# Reading an antibody interface with the sulfurtransferase TusA

The target was TusA, a small sulfur-carrying protein from Pseudomonadota. Its binding site lay mainly on two helices and the loops beside them. The binder was an antibody Fv, mutated by a script one step at a time, with each variant compared against the best design so far, called the reference. Every structure and binding effect described here was computed, and none was measured.

Target sequence: MSTTTPGDGADFWDAGGMGCGELILKLRKHLKRMPGQVMRVVAHDAGAIHDIPAFCRMTRNELERYEPETHTFWIRSRLDW

Starting design: VH: QVQLQESGPGLVAPSQSLSITCTVSGFSLSSAIINWVRQPPGKGLEWLGMIFFDDETYYNSALKSRLSISKDNSKSQVFLKMNSLHTDDTARYYCARDLFGRKGYWGQGTTLTVSS VL: DIVLTQSPASLSASVGETVTITCRASGNIGRDLAWYQQKQGKSPQLLVYYASSLVDGVPSRFSGSGSGTQYSLKINSLQPDDFGSYYCQHNDRGTVTFGGGTKLEIK

This is the structural model for those sequences.
């Protein structure tokens, strides 16, 4: 079962207010299971706007879109896990 | 209290191998990223590599063939191994905890001298 | 492949002066740039992350700015404790890159 909240399907994850340490650990686990696919993540932790883009750059995943009004990030998982 | 401490051999002959240990406390390696950085005397910082909480490693491409980073979560230790040492490898070696580009916690460093 | 070029490589300044150190990236890195201070014989210490966010406890006379390819660290009203070396740093595609450093010396 996906860790996402109801309503959007397996490639969606509402992390709510989850702190960035736990957020990133779980984000990495999710992305490893979906190489080449896009995950839509809602993250309200104030550090996410810095940490998610930095994580993507460090790990060769792509932040394709960020929507500030909804706290939503679209992340394409890399192919070579 | 977050702490990192490097320990190593101090003096090594050329062509030998280096093994340096970073011992951490105040946090778990199973949820951390650790970087290795060195600094030759009087020179700048040079990144060597890093190990993620799930053991994935990344290396400086110029040094990759000589480097190996591993860890033991239960001992709170991260290991740096470097083969085929040259005198140019003389430097102070640091480990640092990384939070996605932010290296807020550094060890005090340990000096390696590569000399006959 | 990102290269960070710092300038100047060294400078001398007096207590109370304002100085600016620059870091230029060889490609667009957005705001993903950090600044470190290293005093003689000590470990580096993080001052600024995300181009302009000050680490808690860093004096407000330090400020970072820039985006894209050009970044600056400004130090207002230099204090004796500010002398040392300064490095910029970026993460890209599994690689960490430091600038060559700027040595700030007392005049």
């Amino acid at each position: 079962m996906s860790t996402t909240t109801p309503g959007d399907g397996a490639d969606f994850w509402d992390a709510g207010g989850m702190g960035c340490g736990e957020l990133i650990l779980k984000l990495r686990k999710h992305l490893k299971r979906m190489p080449g696919q896009v995950m839509r993540v809602v993250a309200h932790d104030a550090g996410a706007i810095h940490d998610i883009p930095a994580f993507c750059r460090m790990t060769r995943n792509e932040l394709e879109r960020y929507e500030p009004e909804t706290h939503t990030f679209w992340i394409r998982s890399r192919l070579d896990w | 209290q977050v702490q990192l401490q490097e320990s190593g051999p101090g003096l090594v002959a050329p062509s030998q191998s280096l093994s340096i240990t970073c011992t951490v406390s105040g946090f778990s390696l199973s949820s951390a990223i650790i970087n290795w950085v060195r600094q030759p005397p009087g020179k700048g910082l040079e990144w060597l590599g890093m190990i993620f909480f799930d053991d994935e490693t990344y290396y400086n491409s110029a040094l990759k063939s000589r480097l190996s980073i591993s860890k033991d979560n239960s001992k709170s230790q991260v290991f740096l191994k470097m083969n085929s040492l040259h005198t140019d490898d003389t430097a102070r070696y640091y480990c640092a905890r990384d939070l996605f580009g932010r290296k807020g916690y550094w060890g005090q460093g340990t000096t390696l001298t590569v000399s006959s | 492949d990102i290269v960070l070029t710092q300038s100047p490589a060294s400078l001398s300044a007096s207590v109370g002066e304002t100085v600016t150190i620059t870091c230029r990236a060889s490609g667009n890195i957005g705001r993903d740039l950090a600044w470190y201070q290293q005093k003689q014989g000590k470990s580096p210490q993080l001052l600024v992350y995300y181009a302009s966010s000050l680490v808690d406890g860093v004096p407000s006379r330090f400020s970072g700015s820039g985006s894209g390819t050009q970044y600056s660290l400004k130090i207002n009203s230099l204090q004796p404790d500010d002398f040392g070396s300064y490095y910029c740093q970026h993460n890209d595609r599994g690689t960490v890159t430091f600038g060559g450093g700027t040595k700030l010396e007392i005049k």

The prefixes H: and L: mark the binder's heavy and light chains, and residues without a prefix belong to the target. Numbering runs sequentially along each chain and follows no antibody scheme.

In the starting model, CDR-H2 faced the basic residues Arg28, Lys32 and Arg78, while CDR-H3 reached toward Ile24, Asp51 and Phe55. The light chain lay against His50, Arg57, Met58 and Arg60.

## 1. H:p.Tyr58Trp/H:p.Phe100Arg

With H:p.Tyr58Trp/H:p.Phe100Arg installed, the binder was predicted to be far inferior to the starting design, which remained the reference.

H:Tyr58 in CDR-H2 had donated or accepted a hydrogen bond at Arg78, and H:Phe100 in CDR-H3 had rested against Ile24, Asp51 and Phe55. Tryptophan lacks tyrosine's hydroxyl, and arginine brings a charge where there had been a nonpolar ring. The variant could not be placed reliably on the target, so its contacts were unknown, and this step could not separate the two mutations.

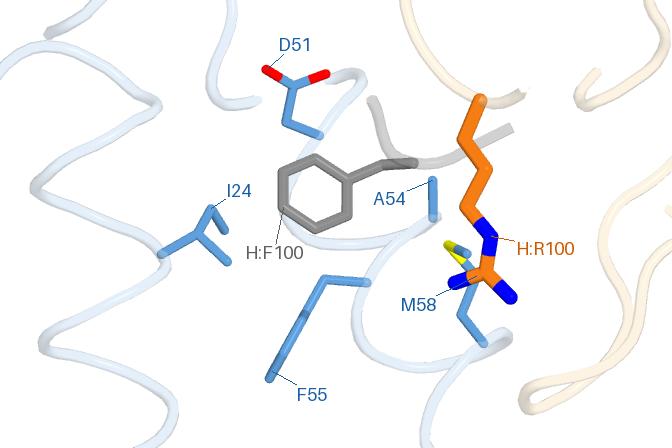
Overlay of H:p.Phe100Arg near Ile24, Asp51, Ala54, Phe55 and Met58, with the old side chain gray, the new one orange and target residues blue. Each close-up shows one of several predicted models, with close polar atoms joined by dashes; the text counts only contacts that most of the models share.

## 2. H:p.Gly101Leu/L:p.Asp92Tyr

Predicted affinity for the H:p.Gly101Leu/L:p.Asp92Tyr variant went up, and it became the reference.

H:Gly101 in CDR-H3 had only grazed Met58, whereas leucine packed against Ile24 and Asp51. In CDR-L3, L:Tyr92 brushed Arg57 as lightly as the aspartate had. Filling space beside the nonpolar Ile24 was the more visible explanation, although neither mutation was tested alone.

The neighbors also adjusted. H:Phe100 left Ile24 and made a hydrogen bond from its backbone to His50. H:Arg102 traded its salt bridge with Asp51 for a backbone hydrogen bond to the same residue and settled against Gly47, while L:Tyr50 lost its packing on His50.

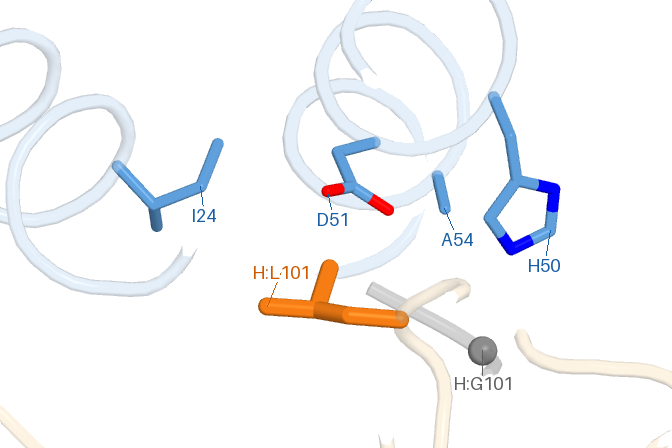
Overlay of H:p.Gly101Leu near Ile24, His50, Asp51 and Ala54.

## 3. H:p.Arg102Tyr/L:p.Val96Pro

Compared with the reference, H:p.Arg102Tyr/L:p.Val96Pro was predicted to reduce affinity sharply, and both mutations were dropped.

H:Arg102 had lain against Gly47 with its backbone bonded to Asp51, and L:Val96 in CDR-L3 had been at the fringe of Met58. No dependable complex emerged for the variant. Tyrosine removed a positive charge near an acidic part of the target, and proline restricts the backbone and removes its amide hydrogen. Either change might have disturbed the fit.

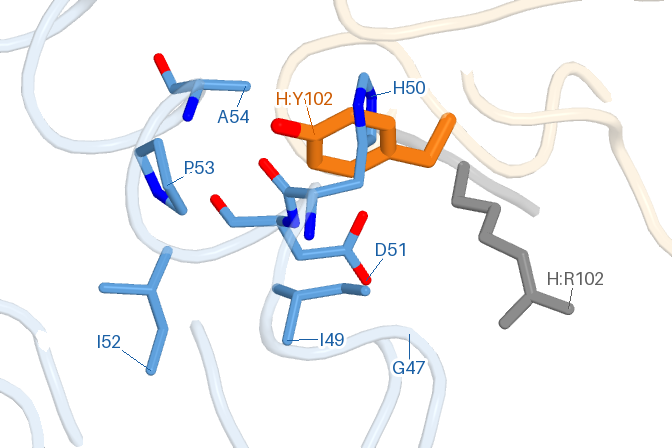
Overlay of H:p.Arg102Tyr beside Gly47 and the stretch from Ile49 to Ala54.

## 4. L:p.Asn91Asp/L:p.Tyr92Glu/L:p.Arg93Leu

Carrying L:p.Asn91Asp/L:p.Tyr92Glu/L:p.Arg93Leu, the binder was expected to be much weaker than the reference, which stayed in place.

These were consecutive CDR-L3 positions. L:Asn91 had hydrogen-bonded to the backbone of Ala54, bonded to Arg57 through both side chain and backbone, and packed on Met58. L:Tyr92 had made only slight contact with Arg57. L:Arg93 had shared a backbone-to-backbone bond with Arg57 and leaned on the like-charged Arg60.

Adding acids and removing an arginine might have seemed suited to this basic surface, yet the variant had no trustworthy binding geometry. Charge matching evidently was not enough, perhaps because the loop depended on precise hydrogen bonds.

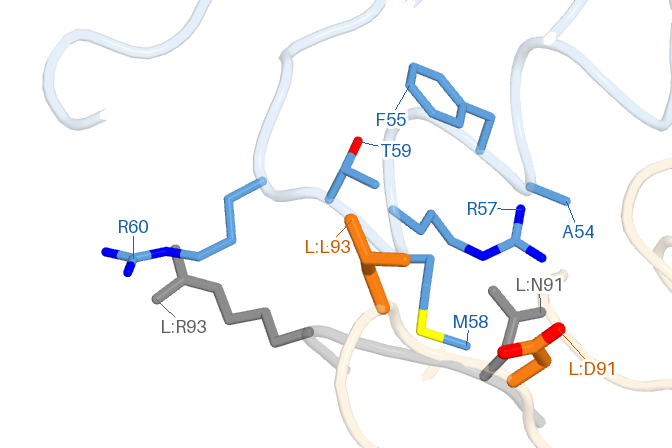
Overlay of L:p.Arg93Leu and L:p.Asn91Asp near Ala54, Arg57, Met58 and Arg60.

## 5. H:p.Ile33Glu/H:p.Glu56Asp/H:p.Gly104Ser

In a word, the prediction for H:p.Ile33Glu/H:p.Glu56Asp/H:p.Gly104Ser was "better", and all three mutations entered the reference.

In CDR-H2, H:Asp56 kept the salt bridges that glutamate had made with Arg28 and Arg78, using a shorter side chain. H:Ile33 in CDR-H1 had just reached Ile24, but its glutamate replacement made no lasting contact. Neither glycine nor serine at H:104 in CDR-H3 engaged the target.

Elsewhere, the framework residue H:Trp47 and H:Tyr58 gained packing on Met58, and H:Phe53 on Lys29. H:Asp54 stopped packing on Arg28, as did L:Asn91 on Met58. The heavy chain may have seated more snugly, but no single mutation could be credited.

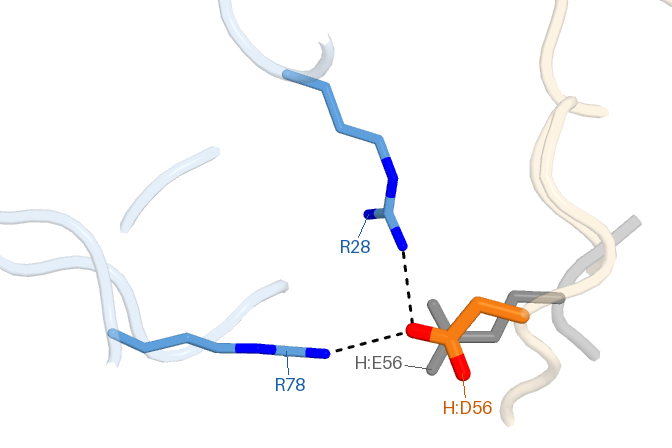
H:p.Glu56Asp with Arg28 and Arg78.

## 6. H:p.Met50Glu/H:p.Leu101Ile/L:p.Tyr92Phe

At first pass, H:p.Met50Glu/H:p.Leu101Ile/L:p.Tyr92Phe seemed to hurt predicted binding badly, and it was set aside.

H:Met50 in CDR-H2 had packed on Met58, H:Leu101 had covered Ile24 and Asp51, and L:Tyr92 had remained marginal to Arg57. The variant's position on the target was unresolved. A carboxylate against the nonpolar Met58 was a plausible cause, since burying an unpaired charge is costly. Isoleucine's branching close to the backbone could also have spoiled the CDR-H3 fit, and the loss of the tyrosine hydroxyl could not be judged separately.

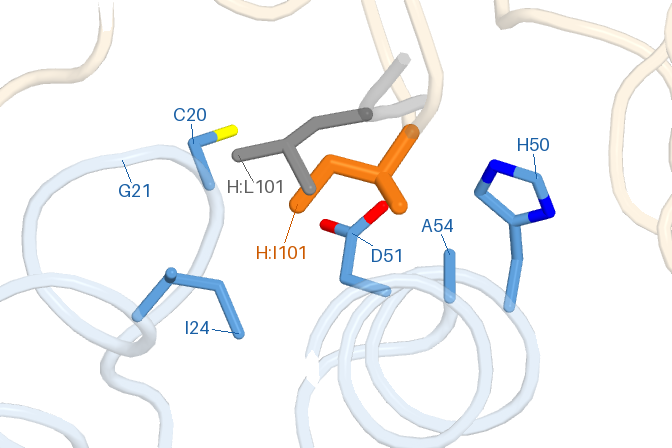
Overlay of H:p.Leu101Ile near Cys20, Gly21, Ile24, His50, Asp51 and Ala54.

## 7. H:p.Phe100Arg

With H:p.Phe100Arg installed alone, the binder was predicted to be greatly inferior, so the reference kept phenylalanine.

By this point H:Phe100 packed on Ala54 and Met58 while its backbone bonded to His50. With arginine, no convincing arrangement of the complex was found. This step isolated the mutation and showed that it was sufficient for a large predicted loss. The likely reason was that this nonpolar patch suited an aromatic ring and offered little compensation for stripping water from a guanidinium group.

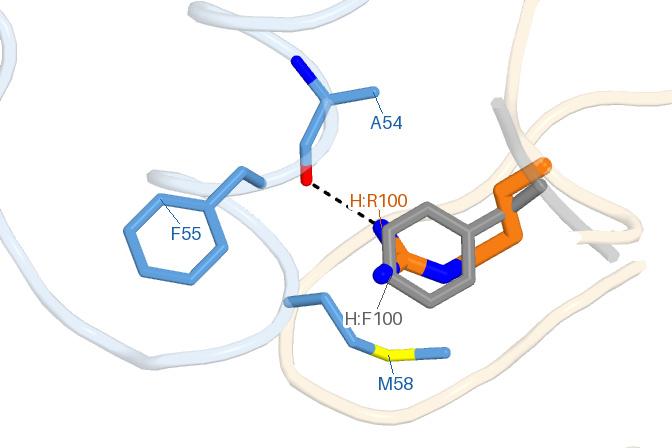
H:p.Phe100Arg with Ala54, Phe55 and Met58.

## 8. H:p.Phe100Arg/L:p.Asn91Asp

Predicted affinity for the H:p.Phe100Arg/L:p.Asn91Asp variant fell steeply, leaving the reference unchanged.

Both original residues had met Ala54, H:Phe100 by packing and L:Asn91 by a hydrogen bond to its backbone. The asparagine had also bonded to Arg57. Opposite charges introduced close together can sometimes pair, but no reliable complex was obtained and nothing suggested such a rescue. The arginine alone could have accounted for the result.

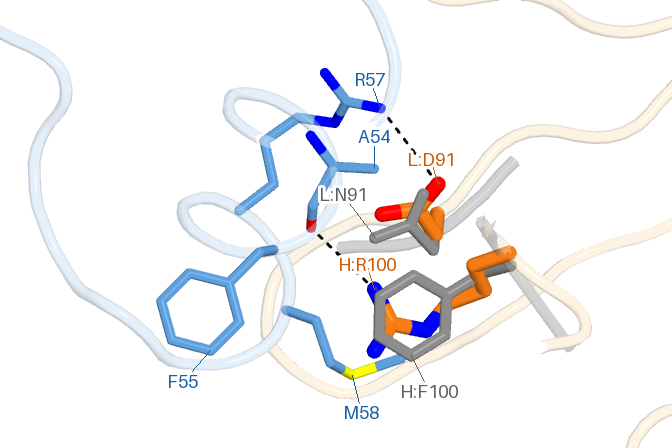
H:p.Phe100Arg and L:p.Asn91Asp with Ala54, Phe55, Arg57 and Met58.

## 9. H:p.Tyr58Trp/H:p.Phe100Arg/L:p.Gly30Tyr

Relative to the reference, H:p.Tyr58Trp/H:p.Phe100Arg/L:p.Gly30Tyr was predicted to lower affinity greatly, and it was not kept.

H:Tyr58 had packed on Met58 and Thr59 as well as bonding to Arg78, while L:Gly30 in CDR-L1 had no persistent target contact. The variant's placement was too uncertain to show whether either larger ring found a partner. Because the H:Phe100 ring on Ala54 and Met58 was also gone, little could be inferred about the other two positions.

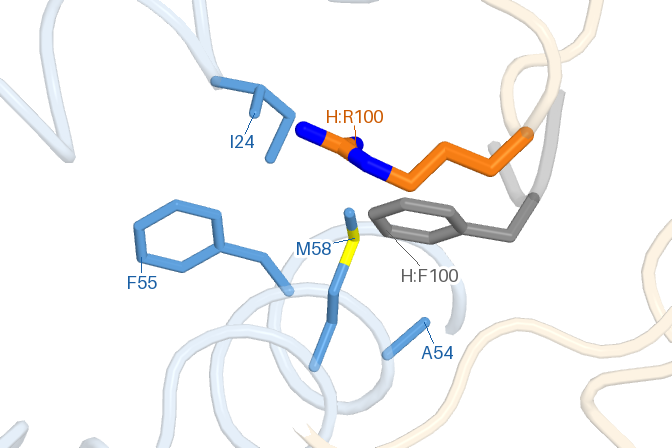
H:p.Phe100Arg with Ile24, Ala54, Phe55 and Met58.

## 10. H:p.Asp98Asn/H:p.Phe100Arg/L:p.Gly30Tyr

Carrying H:p.Asp98Asn/H:p.Phe100Arg/L:p.Gly30Tyr, the binder was modelled as far weaker than the reference and was discarded.

H:Asp98 in CDR-H3 had only skimmed Gly21, and L:Gly30 had stood clear of the target. Neutralizing the aspartate while adding arginine made CDR-H3 more positive. No credible complex resulted, and replacing the nonpolar packing of H:Phe100 again offered a sufficient explanation.

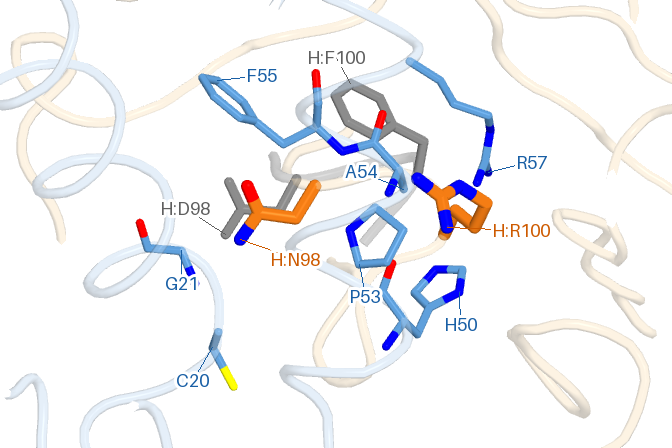
Overlay of H:p.Phe100Arg and H:p.Asp98Asn near Cys20, Gly21, His50, Ala54 and Phe55.

## 11. H:p.Phe100Arg/L:p.Gly30Tyr

Summed up briefly, the prediction for H:p.Phe100Arg/L:p.Gly30Tyr was "much worse", and the reference stood.

H:Asp98 and H:Tyr58 were both intact here, yet the variant still lacked a well-defined position on the target. Tyrosine at the previously noncontacting L:30 did not make up for the loss of phenylalanine from Ala54 and Met58. Its own effect stayed hidden behind that of the arginine.

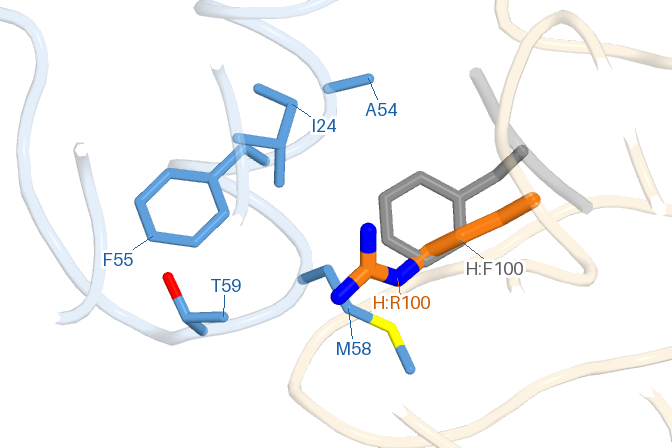
H:p.Phe100Arg with Ile24, Ala54, Phe55, Met58 and Thr59.

## 12. L:p.Asn91Asp

On a quick reading, L:p.Asn91Asp seemed to hurt predicted binding severely, and asparagine was retained.

Here the new contacts could be examined. L:Asp91 formed a salt bridge with Arg57 and packed on Met58, but asparagine's hydrogen bonds to Arg57 and the Ala54 backbone were gone. H:Trp47 and H:Tyr58 also lost their packing on Met58, and H:Phe100 lost its backbone bond to His50.

Asparagine's amide can donate a hydrogen bond to a backbone carbonyl, which a charged aspartate cannot. Losing that donor probably unsettled the surrounding interface. Thus a residue of almost identical shape gained a salt bridge and still fared much worse in the prediction.

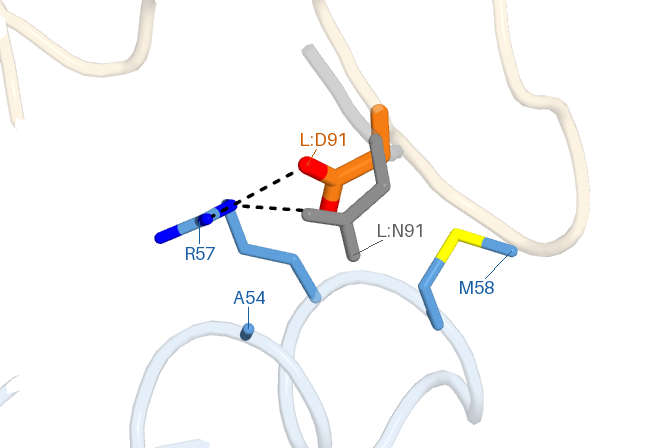
L:p.Asn91Asp with Ala54, Arg57 and Met58.

## 13. L:p.Gly30Tyr/L:p.Asn91Asp

With L:p.Gly30Tyr/L:p.Asn91Asp installed, the binder was computed to be far inferior, and neither mutation was carried forward.

L:Gly30 had contributed no steady contact, whereas L:Asn91 had linked Ala54 and Arg57. The variant yielded no reliable bound structure. Removal of the asparagine amide was enough to explain the large drop, and the tyrosine offered no evident compensation.

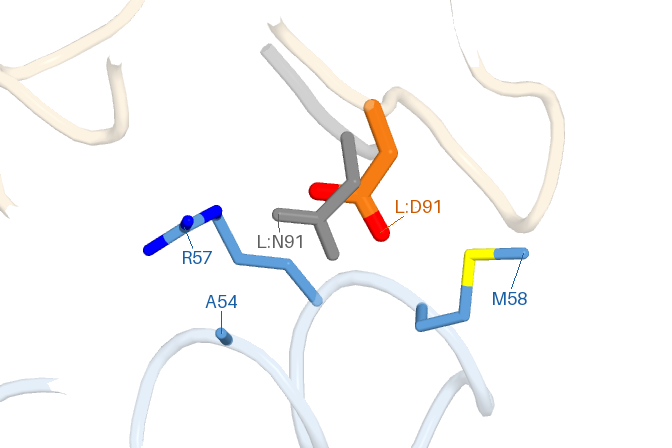
Overlay of L:p.Asn91Asp near Ala54, Arg57 and Met58.

## 14. L:p.Val55Ala

Predicted affinity for the L:p.Val55Ala variant rose, and it became the reference.

Neither valine nor alanine at this CDR-L2 position made steady contact with the target, so direct contacts did not explain the gain. Elsewhere, the framework residue L:Tyr49 came to rest on Gly47 and L:Tyr50 on Ile49. H:Arg102 left Gly47 and formed a salt bridge with Asp45, while L:Arg93 withdrew from Arg60, ending a close approach of like charges. The smaller side chain may have allowed the nearby loops to settle differently.

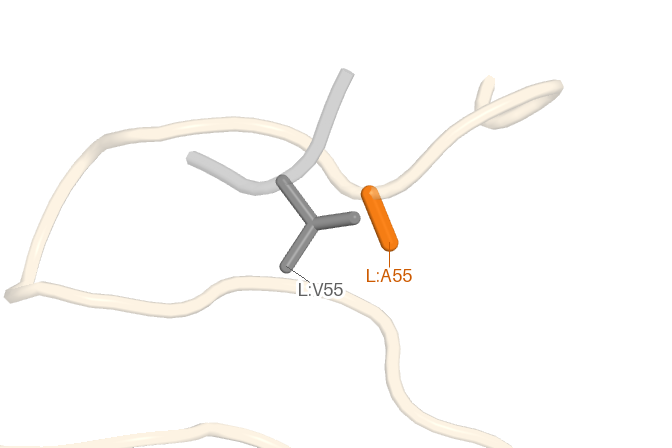
L:p.Val55Ala, with no target residue near enough to be drawn.

## 15. H:p.Tyr58Trp/L:p.Asn91Asp

Against the reference, H:p.Tyr58Trp/L:p.Asn91Asp was predicted to cut affinity drastically, and it was rejected.

H:Tyr58 had packed on Met58 and bonded to Arg78. L:Asn91 had packed on Ala54 and Met58 while hydrogen-bonding to Ala54 and Arg57. The variant could not be positioned with confidence. Aspartate was again the likely culprit, and tryptophan at H:58, never tested alone, remained an open question.

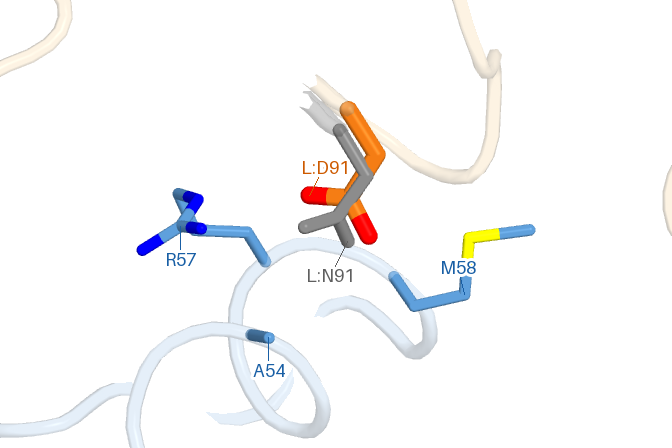
Overlay of L:p.Asn91Asp beside Ala54, Arg57 and Met58.

## The resulting design and what TusA favored

The best design was the reference from step 14. It carried H:p.Ile33Glu/H:p.Glu56Asp/H:p.Gly101Leu/H:p.Gly104Ser and L:p.Val55Ala/L:p.Asp92Tyr. It was predicted to bind far better than the starting design, and its interface was modelled with confidence.

Final design: VH: QVQLQESGPGLVAPSQSLSITCTVSGFSLSSAEINWVRQPPGKGLEWLGMIFFDDDTYYNSALKSRLSISKDNSKSQVFLKMNSLHTDDTARYYCARDLFLRKSYWGQGTTLTVSS VL: DIVLTQSPASLSASVGETVTITCRASGNIGRDLAWYQQKQGKSPQLLVYYASSLADGVPSRFSGSGSGTQYSLKINSLQPDDFGSYYCQHNYRGTVTFGGGTKLEIK

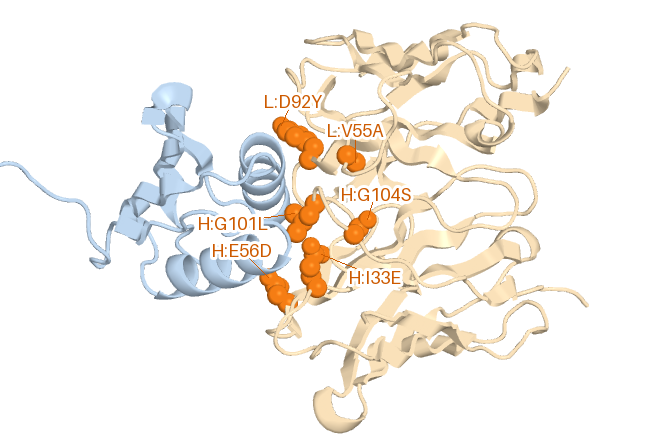
The whole final complex, with the target pale blue, the binder pale orange and the side chains that differ from the start shown as orange spheres.

The predictions favored a nonpolar center around Ala54 and Met58. H:Phe100 covered both, and H:Trp47, H:Met50, H:Tyr58 and L:Val96 gathered around Met58. Alongside them, L:Asn91 supplied a neutral amide for bonding to Ala54 and Arg57, and the backbones of L:Arg93 and L:Gly94 helped hold the Arg57–Met58 segment. Leucine at H:101 packed against Ile24, and the rings of H:Phe52 and H:Phe53 lay along Arg28 and its neighbors.

Around that center, the favored designs matched the target's charges. H:Asp54 paired with Arg28 and Lys32, H:Asp56 with Arg28 and Arg78, L:Asp32 with Arg57, and H:Arg102 with Asp45. A small residue at L:55 also helped, apparently indirectly.

The predictions argued most clearly against arginine at H:100 and aspartate at L:91, each strongly unfavorable on its own. Glutamate at H:50, tyrosine at H:102 and proline at L:96 were suspect only as parts of combinations. Overall, the predictions favored keeping new charges out of the packed center and preserving its hydrogen bonds, even where a salt bridge was on offer.